# Reshaping a minibinder against a glycosyltransferase-like protein

An arginine stands partway along a largely oily helix, a long, charged side chain among leucines and alanines. It marks our site on the target, a glycosyltransferase 2-like domain-containing protein from Actinomycetes.

The target sequence, possibly a single domain: MSAATVSVCVPAYQAGRYIADTVSSVLAQTFDDFELVVLDNASTDATPEILRGFADPRLKVLRNDRVLPLAENWNRVVAASSGRFVKVLCADDLLHPDCVRRQYEVLATDPGIALVCSRRDMINETGEVLAANRGLRGLVGRHEASAVIRKIVRHGGNPLGEPGGALFRREQFDAVGGWDARWTFPMDLALWIGLLGHGDFFGQPESLAAFRIGRDSLSARAQRAEYAEQRALSEGLAGDPGWGVRPVDRLVGAAMAPGARLRRQALFLVAKRQGERG

The starting minibinder, 94 residues long: MSREERRYEELQEELYEARKKVLPKVSLGRVLDIIDDVEDEFSERQRRRLRRRAGSRSDSEEEFDYLNEKYAPSMSEGIEFWEDIIKALKEAAR

This is the structural model for those sequences.
């Protein structure tokens, strides 16, 4: 029994509303050489019952004996898998059927690429597309790591997107030390930055994932803390001479940060209206 | 507190109010497009300003680093960017 080439890792917590759709989207991938590992973080809703309803030899369901902190749960689900390439998919997001194949093909044919990301659709609670083909502004195609770092600083937020739209190498994930619990809101961006220390970036222009709006996420209540962490992350990048971040990149980033904040506020208001309908 | 800093704080409130009026009338996708378009225009203006102020065709990374530091955007230019976003959002909601 050899390890699958790609590990799709789904950390789940109170995911009963969407987990069946998420798992189904992975099992429907046109690329076959993957394992799907779902780690249920001691959910008390229908999550474990729904997961028991799947019968596919590529699916492995695990469960924590207590609720773990976010980064610990996410690191544990990756550690429970063995593929050379890793994707982490949130338990309420979806993959397009060709996602794994097209991202695997990038990494398999270009060992100089550390991180491949795609654009994604933004969907509501019922799966309706609210905004199509969003992300990766100025980041489509192959980019040197340092150029991407400067664009991250200039963006003032996360221009690379959510974990479900990304694929990376296990060896490099391990070398970075995995998901970093010191960051709360930019935990995904912090990993992308770490991976870019090991190779270049490839941005795919197609929507290969869907990001669901309306989750009650931990970030919804702490906008000031989110922006403070984002600034600290950008200042750390500016202080590392290996990236070539310039004073103008920092100033542009400061000017652009309100736009990133506005984007998140717009998403929050859409989610709030969905909760108020009835 | 300088005049520019006070204006920046006022823009935060203006953005909050504009957002409340715009989002019921304009789709999420359209709001995101507007923000992207204004960000693209701001970035292109900064690139053009660097080229004009340098008076140079040099591709040297060291020269670009020097020029970026010398001609970095001011707080007034950041304020202008915020004002452009607010204006575009208000026009989209009309």
């Amino acid at each position: 029994m050899s390890a699958a080439t790609v590990s799709v890792c789904v950390p789940a917590y109170q995911a009963g509303r969407y987990i069946a759709d998420t798992v189904s989207s992975v099992l429907a991938q046109t690329f076959d050489d993957f394992e799907l590992v779902v780690l249920d973080n001691a959910s008390t809703d229908a999550t474990p019952e729904i997961l028991r309803g799947f019968a596919d030899p590529r699916l492995k369901v695990l469960r924590n004996d207590r609720v773990l902190p976010l980064a610990e749960n996410w690191n544990r689900v990756v550690a429970a898998s063995s593929g050379r390439f890793v994707k982490v998919l949130c338990a309420d997001d979806l993959l397009h059927p060709d996602c794994v194949r097209r991202q695997y093909e990038v990494l398999a044919t270009d060992p100089g690429i550390a991180l491949v990301c795609s654009r994604r659709d933004m969907i509501n609670e019922t799966g309706e597309v609210l905004a199509a083909n969003r992300g990766l502004r100025g980041l489509v195609g192959r980019h040197e790591a340092s150029a991407v770092i400067r664009k991250i600083v200039r963006h003032g937020g996360n221009p690379l997107g959510e974990p479900g739209g990304a694929l990376f190498r296990r060896e490099q994930f391990d070398a970075v030390g995995g998901w970093d619990a010191r960051w709360t809101f930019p935990m995904d961006l912090a990993l992308w930055i770490g991976l870019l220390g090991h190779g270049d970036f490839f941005g795919q222009p197609e929507s290969l994932a869907a990001f669901r709006i309306g989750r009650d996420s931990l970030s919804a209540r702490a906008q000031r803390a989110e922006y403070a962490e984002q600034r600290a992350l950008s200042e750390g990048l500016a202080g590392d001479p290996g990236w070539g971040v310039r004073p103008v990149d920092r100033l542009v980033g400061a000017a652009m940060a309100p736009g990133a904040r506005l984007r998140r506020q717009a998403l929050f208001l859409v989610a709030k209206r969905q909760g108020e309908r009835g | 507190m300088s005049r520019e800093e006070r204006r920046y704080e006022e823009l935060q409130e203006e953005l909050y109010e504009a957002r409340k009026k715009v989002l019921p009338k304009v789709s999420l996708g359209r709001v995101l497009d507007i923000i992207d378009d204004v960000e693209d225009e701001f970035s292109e203006r900064q690139r053009r300003r660097l080229r004009r102020r340098a008076g140079s065709r040099s591709d040297s990374e060291e020269e670009f680093d020097y020029l970026n530091e010398k001609y970095a955007p001011s707080m007034s230019e950041g304020i202008e960017f915020w004002e452009d976003i607010i204006k575009a959002l208000k026009e989209a909601a009309r």

Each round makes one or more replacements in the best binder so far, the incumbent. All structures and effects on binding are computed, and none has been tested at the bench.

## Round 1: glycine 29 to glutamine

Problem: True or false: relative to the starting design, glycine 29 to glutamine would favor binding.

Solution: True, by prediction, and this variant becomes the incumbent. The start has no reliable placement on the target. Now Gln29, in the binder's second helix, rests against target Ala131, hydrogen-bonds to the backbone of Ala132 and pairs backbone to backbone with Leu130. Replacing flexible glycine may steady the helix beside this loop.

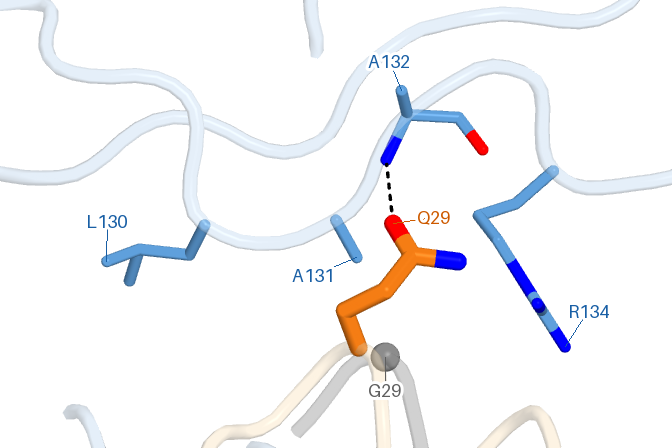
Glycine 29 to glutamine, old in gray and new in orange, with target Leu130, Ala131, Ala132 and Arg134 in blue. The close-ups each come from a single predicted structure, whose polar contacts are dashed; a bond that most other predictions lack is treated as absent in the text.

## Round 2: arginine 19 to leucine and serine 43 to leucine

Problem: What's the verdict on arginine 19 to leucine together with serine 43 to leucine?

Solution: Favorable: predicted binding improves greatly, and both are kept. In the first helix, Arg19 meets only target Gln265, whereas Leu19 also reaches Leu262, Ala266 and Leu269. In the second, Ser43 has no lasting partner, but Leu43 finds target Met256. Binder Tyr16 and Lys20 also settle against target Leu269. Covering oily surface probably helps, though neither replacement can be credited alone.

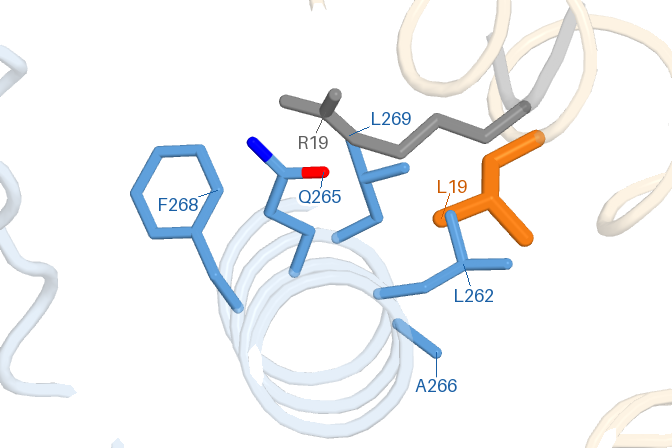
Arginine 19 to leucine, with target Leu262, Gln265, Ala266 and Leu269.

## Round 3: aspartate 36 to leucine

Problem: How does the aspartate 36 to leucine variant compare with the incumbent in affinity?

Solution: It is predicted to fall short and is dropped. Asp36, in the second helix, forms salt bridges with target Arg134, Arg137 and Arg263. Leucine merely leans on Arg137, presumably leaving this positive cluster short of a countercharge.

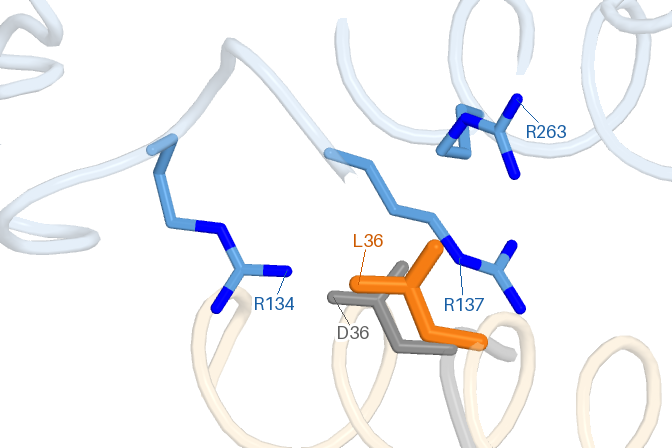
Aspartate 36 to leucine, with target Arg134, Arg137 and Arg263.

## Round 4: glutamine 29 to glutamate

Problem: Is glutamine 29 to glutamate likely to hurt the interaction?

Solution: No, predicted binding stays about the same, so Gln29 remains. Glutamate loses the backbone bond to target Leu130 but keeps the contacts with Ala131 and Ala132. Its similar shape seems to matter more than its charge.

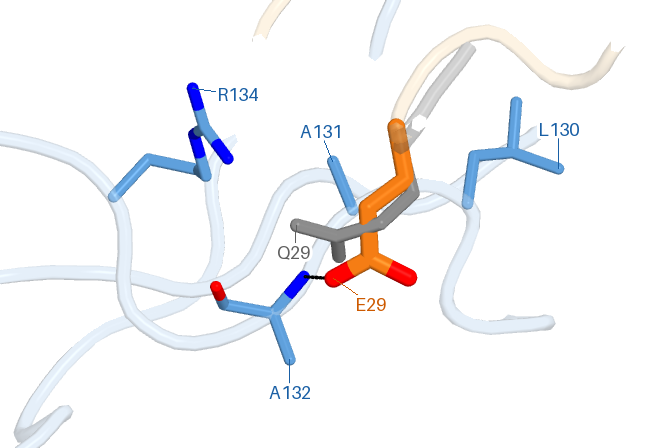
Glutamine 29 to glutamate, with target Leu130, Ala131 and Ala132.

## Round 5: leucine 32 to arginine

Problem: Is the leucine 32 to arginine variant predicted to bind more strongly?

Solution: No, it is expected to bind far more weakly and is discarded. Leu32, in the second helix, lies against target Arg134 and Arg263. With arginine there, the binder has no dependable placement, plausibly because the added positive charge repels those neighbors.

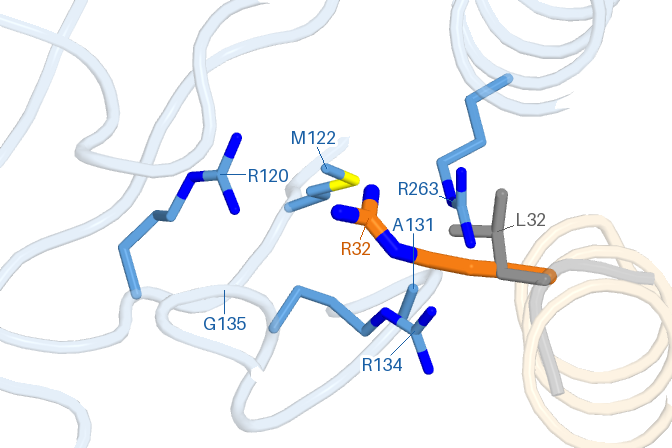
Leucine 32 to arginine, overlaid on the earlier design's pose, with target Met122, Arg134 and Arg263.

## Round 6: leucine 89 to lysine

Problem: Would leucine 89 to lysine help or hurt the interaction?

Solution: Neither, really, in the model, so Leu89 stays. Neither side chain keeps in touch with the target from this spot in the fourth helix. Contacts shift elsewhere to little net effect: binder Glu5 gains a salt bridge with target Arg231, for example, while binder Phe81 leaves target Met256.

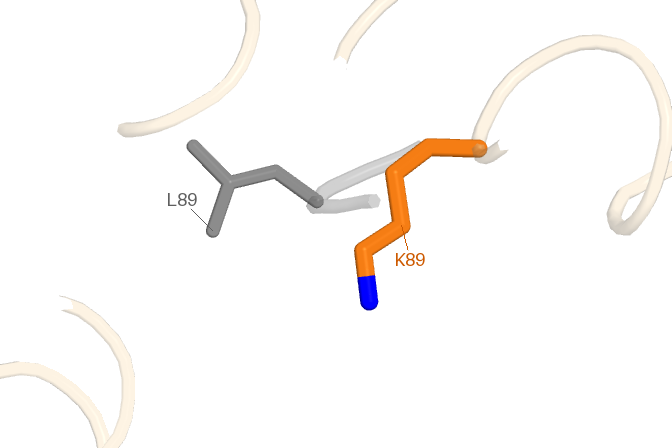
Leucine 89 to lysine, with the old binder overlaid on the new pose and no target residue near enough to draw.

## Round 7: asparagine 68 to tyrosine

Problem: True or false: relative to the incumbent, asparagine 68 to tyrosine would favor binding.

Solution: True: computed binding improves, and Tyr68 is carried forward. Asn68, in the third helix, touches only target Val248, while tyrosine spans Val248, Leu251 and Val252. Binder Asp65 also reaches target Val248, though binder Ala72 slips off Leu251. The broad ring likely covers this nonpolar patch better than a small amide can.

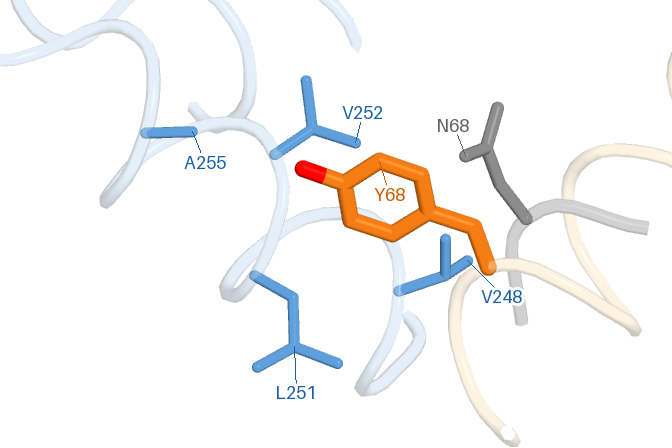
Asparagine 68 to tyrosine, with target Val248, Leu251 and Val252.

## Round 8: proline 24 to arginine

Problem: What's the verdict on proline 24 to arginine?

Solution: Neutral. Predicted binding is essentially unchanged, and Pro24 stays. This first-helix proline only grazes target Arg273. Arginine brings a like charge close to it, and some contacts elsewhere lapse, yet the position seems peripheral enough to tolerate that.

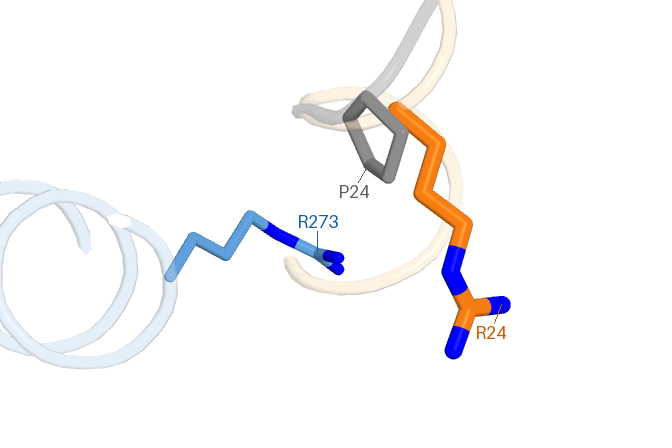
Proline 24 to arginine, with target Arg273.

## Round 9: alanine 72 to leucine

Problem: How does the alanine 72 to leucine variant measure up to the incumbent?

Solution: Its predicted affinity falls short, so Ala72 remains. From a binder loop, alanine just brushes target Leu251, while leucine makes fuller contact. That looks like a gain, so the contacts don't explain this result.

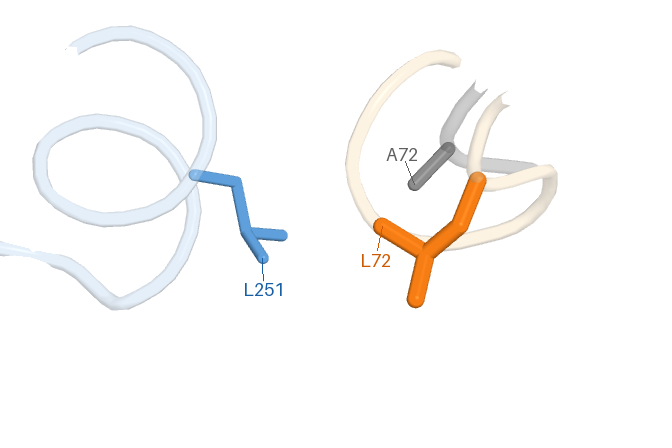
Alanine 72 to leucine, with target Leu251.

## Round 10: tryptophan 82 to leucine

Problem: Is tryptophan 82 to leucine likely to hurt the interaction?

Solution: No, it is predicted to help, and Leu82 joins the incumbent. Both side chains meet target Pro258 from the fourth helix. The gains lie elsewhere: binder Ile35 reaches target Gly259, and binder Asp65 reaches target Arg246. Perhaps the smaller residue lets the helices settle closer.

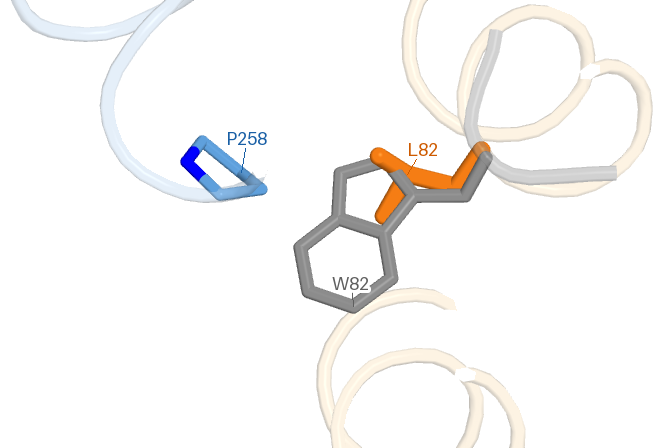
Tryptophan 82 to leucine, with target Pro258.

## Round 11: glutamine 29 to glutamate

Problem: With Tyr68 and Leu82 in place, is the glutamine 29 to glutamate variant predicted to bind more strongly?

Solution: No, it appears comparable in the model, and Gln29 stays. This time glutamate keeps the contacts with target Leu130 and Ala131 but loses the hydrogen bond to Ala132. Taken with round 4, this suggests neither hydrogen bond is essential by itself.

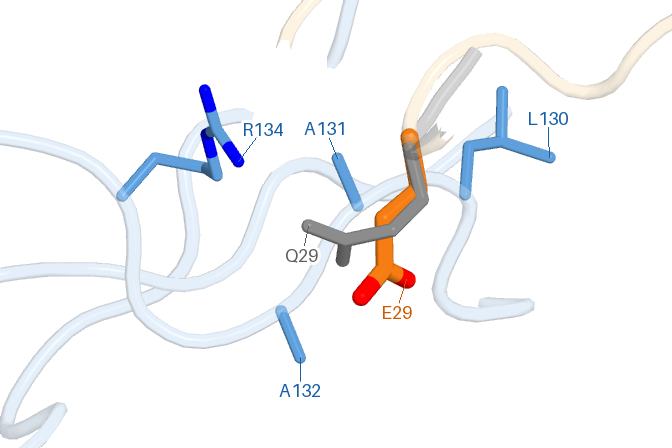
Glutamine 29 to glutamate, with target Leu130, Ala131 and Ala132.

## Round 12: glutamate 39 to alanine

Problem: Would glutamate 39 to alanine help or hurt?

Solution: Hurt, the prediction says, so Glu39 is retained. From the second helix, it forms salt bridges with target Arg137 and Arg263 and rests on Met256. Alanine only skims Met256 and Arg263, apparently lacking both the reach and the charge.

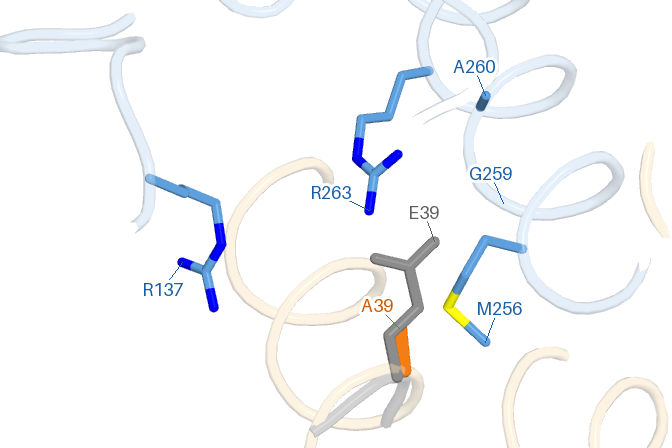
Glutamate 39 to alanine, with target Arg137, Met256 and Arg263.

## Round 13: leucine 23 to phenylalanine and phenylalanine 81 to isoleucine

Problem: True or false: leucine 23 to phenylalanine plus phenylalanine 81 to isoleucine would favor binding.

Solution: False; modelled binding is far weaker, and neither is kept. In the first helix, Phe23 retains leucine's contacts with target Ala266 and Leu269 and adds Val270. In the fourth, Ile81 touches target Ala255 in place of Met256. Crowding at position 23 or lost cover on Met256 could be responsible, but the pair cannot be separated.

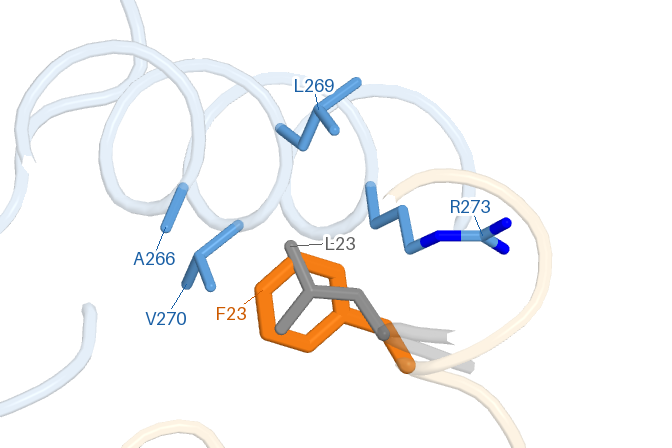
Leucine 23 to phenylalanine, with target Ala266, Leu269 and Val270.

## Round 14: leucine 23 to glutamine

Problem: What's the verdict on leucine 23 to glutamine?

Solution: Neutral. Computed binding barely moves, so Leu23 stays. Glutamine still lies against target Ala266 and Leu269 and adds a hydrogen bond to the Ala266 backbone, which may offset the cost of tucking away a polar group.

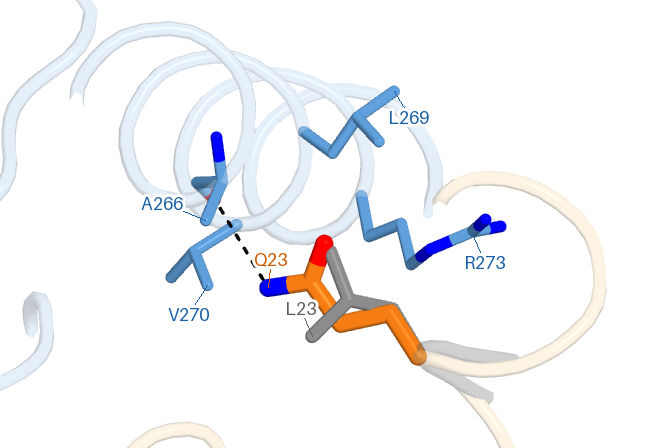
Leucine 23 to glutamine, with target Ala266 and Leu269.

## Round 15: phenylalanine 42 to tyrosine

Problem: How does the phenylalanine 42 to tyrosine variant compare in affinity?

Solution: It is predicted to match the incumbent closely, and Phe42 remains. Either ring sits on target Met256 from the second helix, and the added hydroxyl seems to find no partner.

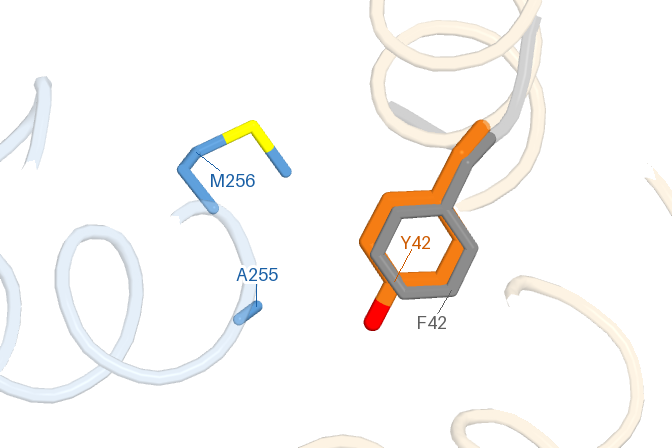
Phenylalanine 42 to tyrosine, with target Ala255 and Met256.

## Round 16: leucine 32 to phenylalanine

Problem: Is leucine 32 to phenylalanine likely to hurt the interaction?

Solution: No, binding is expected to stay about level, and Leu32 is retained. The ring keeps leucine's contacts with target Arg134 and Arg263 and adds Met122, Ala131 and Leu267. Binder Leu28 loses its own contact with Leu267, however, so gain and loss may cancel.

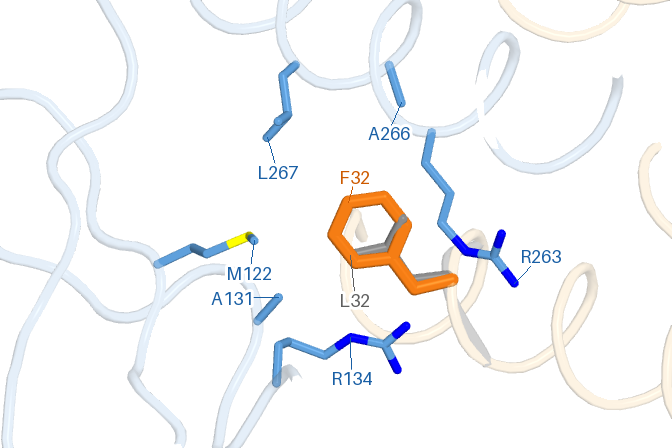
Leucine 32 to phenylalanine, with target Met122, Arg134, Arg263 and Leu267.

## Round 17: glutamate 39 to leucine

Problem: Is the glutamate 39 to leucine variant predicted to bind more strongly?

Solution: No, its predicted binding is far weaker, and Glu39 stays. Leucine touches target Met256 and Gly259 but forfeits the salt bridges to Arg137 and Arg263, while binder Phe81 loses Met256. Since alanine also does worse, the missing charge is the likely common cause.

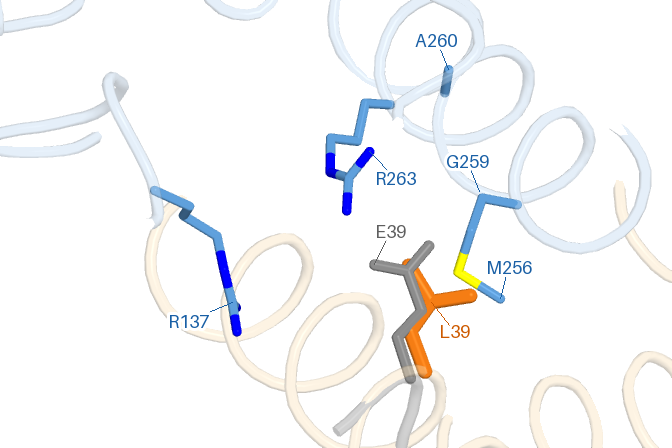
Glutamate 39 to leucine, with target Arg137, Met256, Gly259 and Arg263.

## The resulting design

The best design overall: MSREERRYEELQEELYEALKKVLPKVSLQRVLDIIDDVEDEFLERQRRRLRRRAGSRSDSEEEFDYLYEKYAPSMSEGIEFLEDIIKALKEAAR

It carries Leu19, Gln29, Leu43, Tyr68 and Leu82. It is predicted to bind far better than the start, and its interface is modelled with confidence.

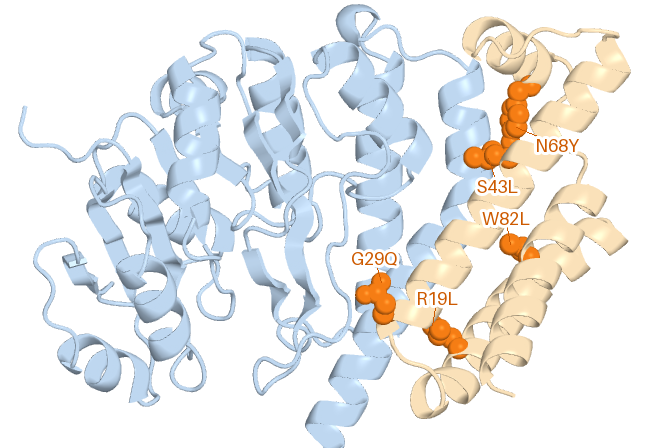
The whole final complex, with the target pale blue, the binder pale orange and side chains that differ from the start as orange spheres.

## What this target wants

The predictions favor acidic side chains facing the cluster formed by target Arg263, the arginine on the oily helix, with Arg134 and Arg137. Binder Asp36 and Glu39 fill that role, joined by Asp33 and Asp40, which are not varied here. Next to them, position 32 suits leucine or phenylalanine, and position 29 takes glutamine or glutamate against the target's loop.

Along the target's oily surface, the predictions favor nonpolar cover: binder Leu19 over target Leu262 and Leu269, binder Phe42, Leu43 and Phe81 around target Met256, and binder Tyr68 across target Val248, Leu251 and Val252. Position 23 accepts leucine or glutamine and position 42 also takes tyrosine, while 24 and 89 tolerate a positive charge.

The models argue against arginine at 32, against removing the acid at 36 or 39, and against pairing Phe23 with Ile81. Nor do they reward bulk for its own sake: leucine does better than tryptophan at 82, and alanine better than leucine at 72.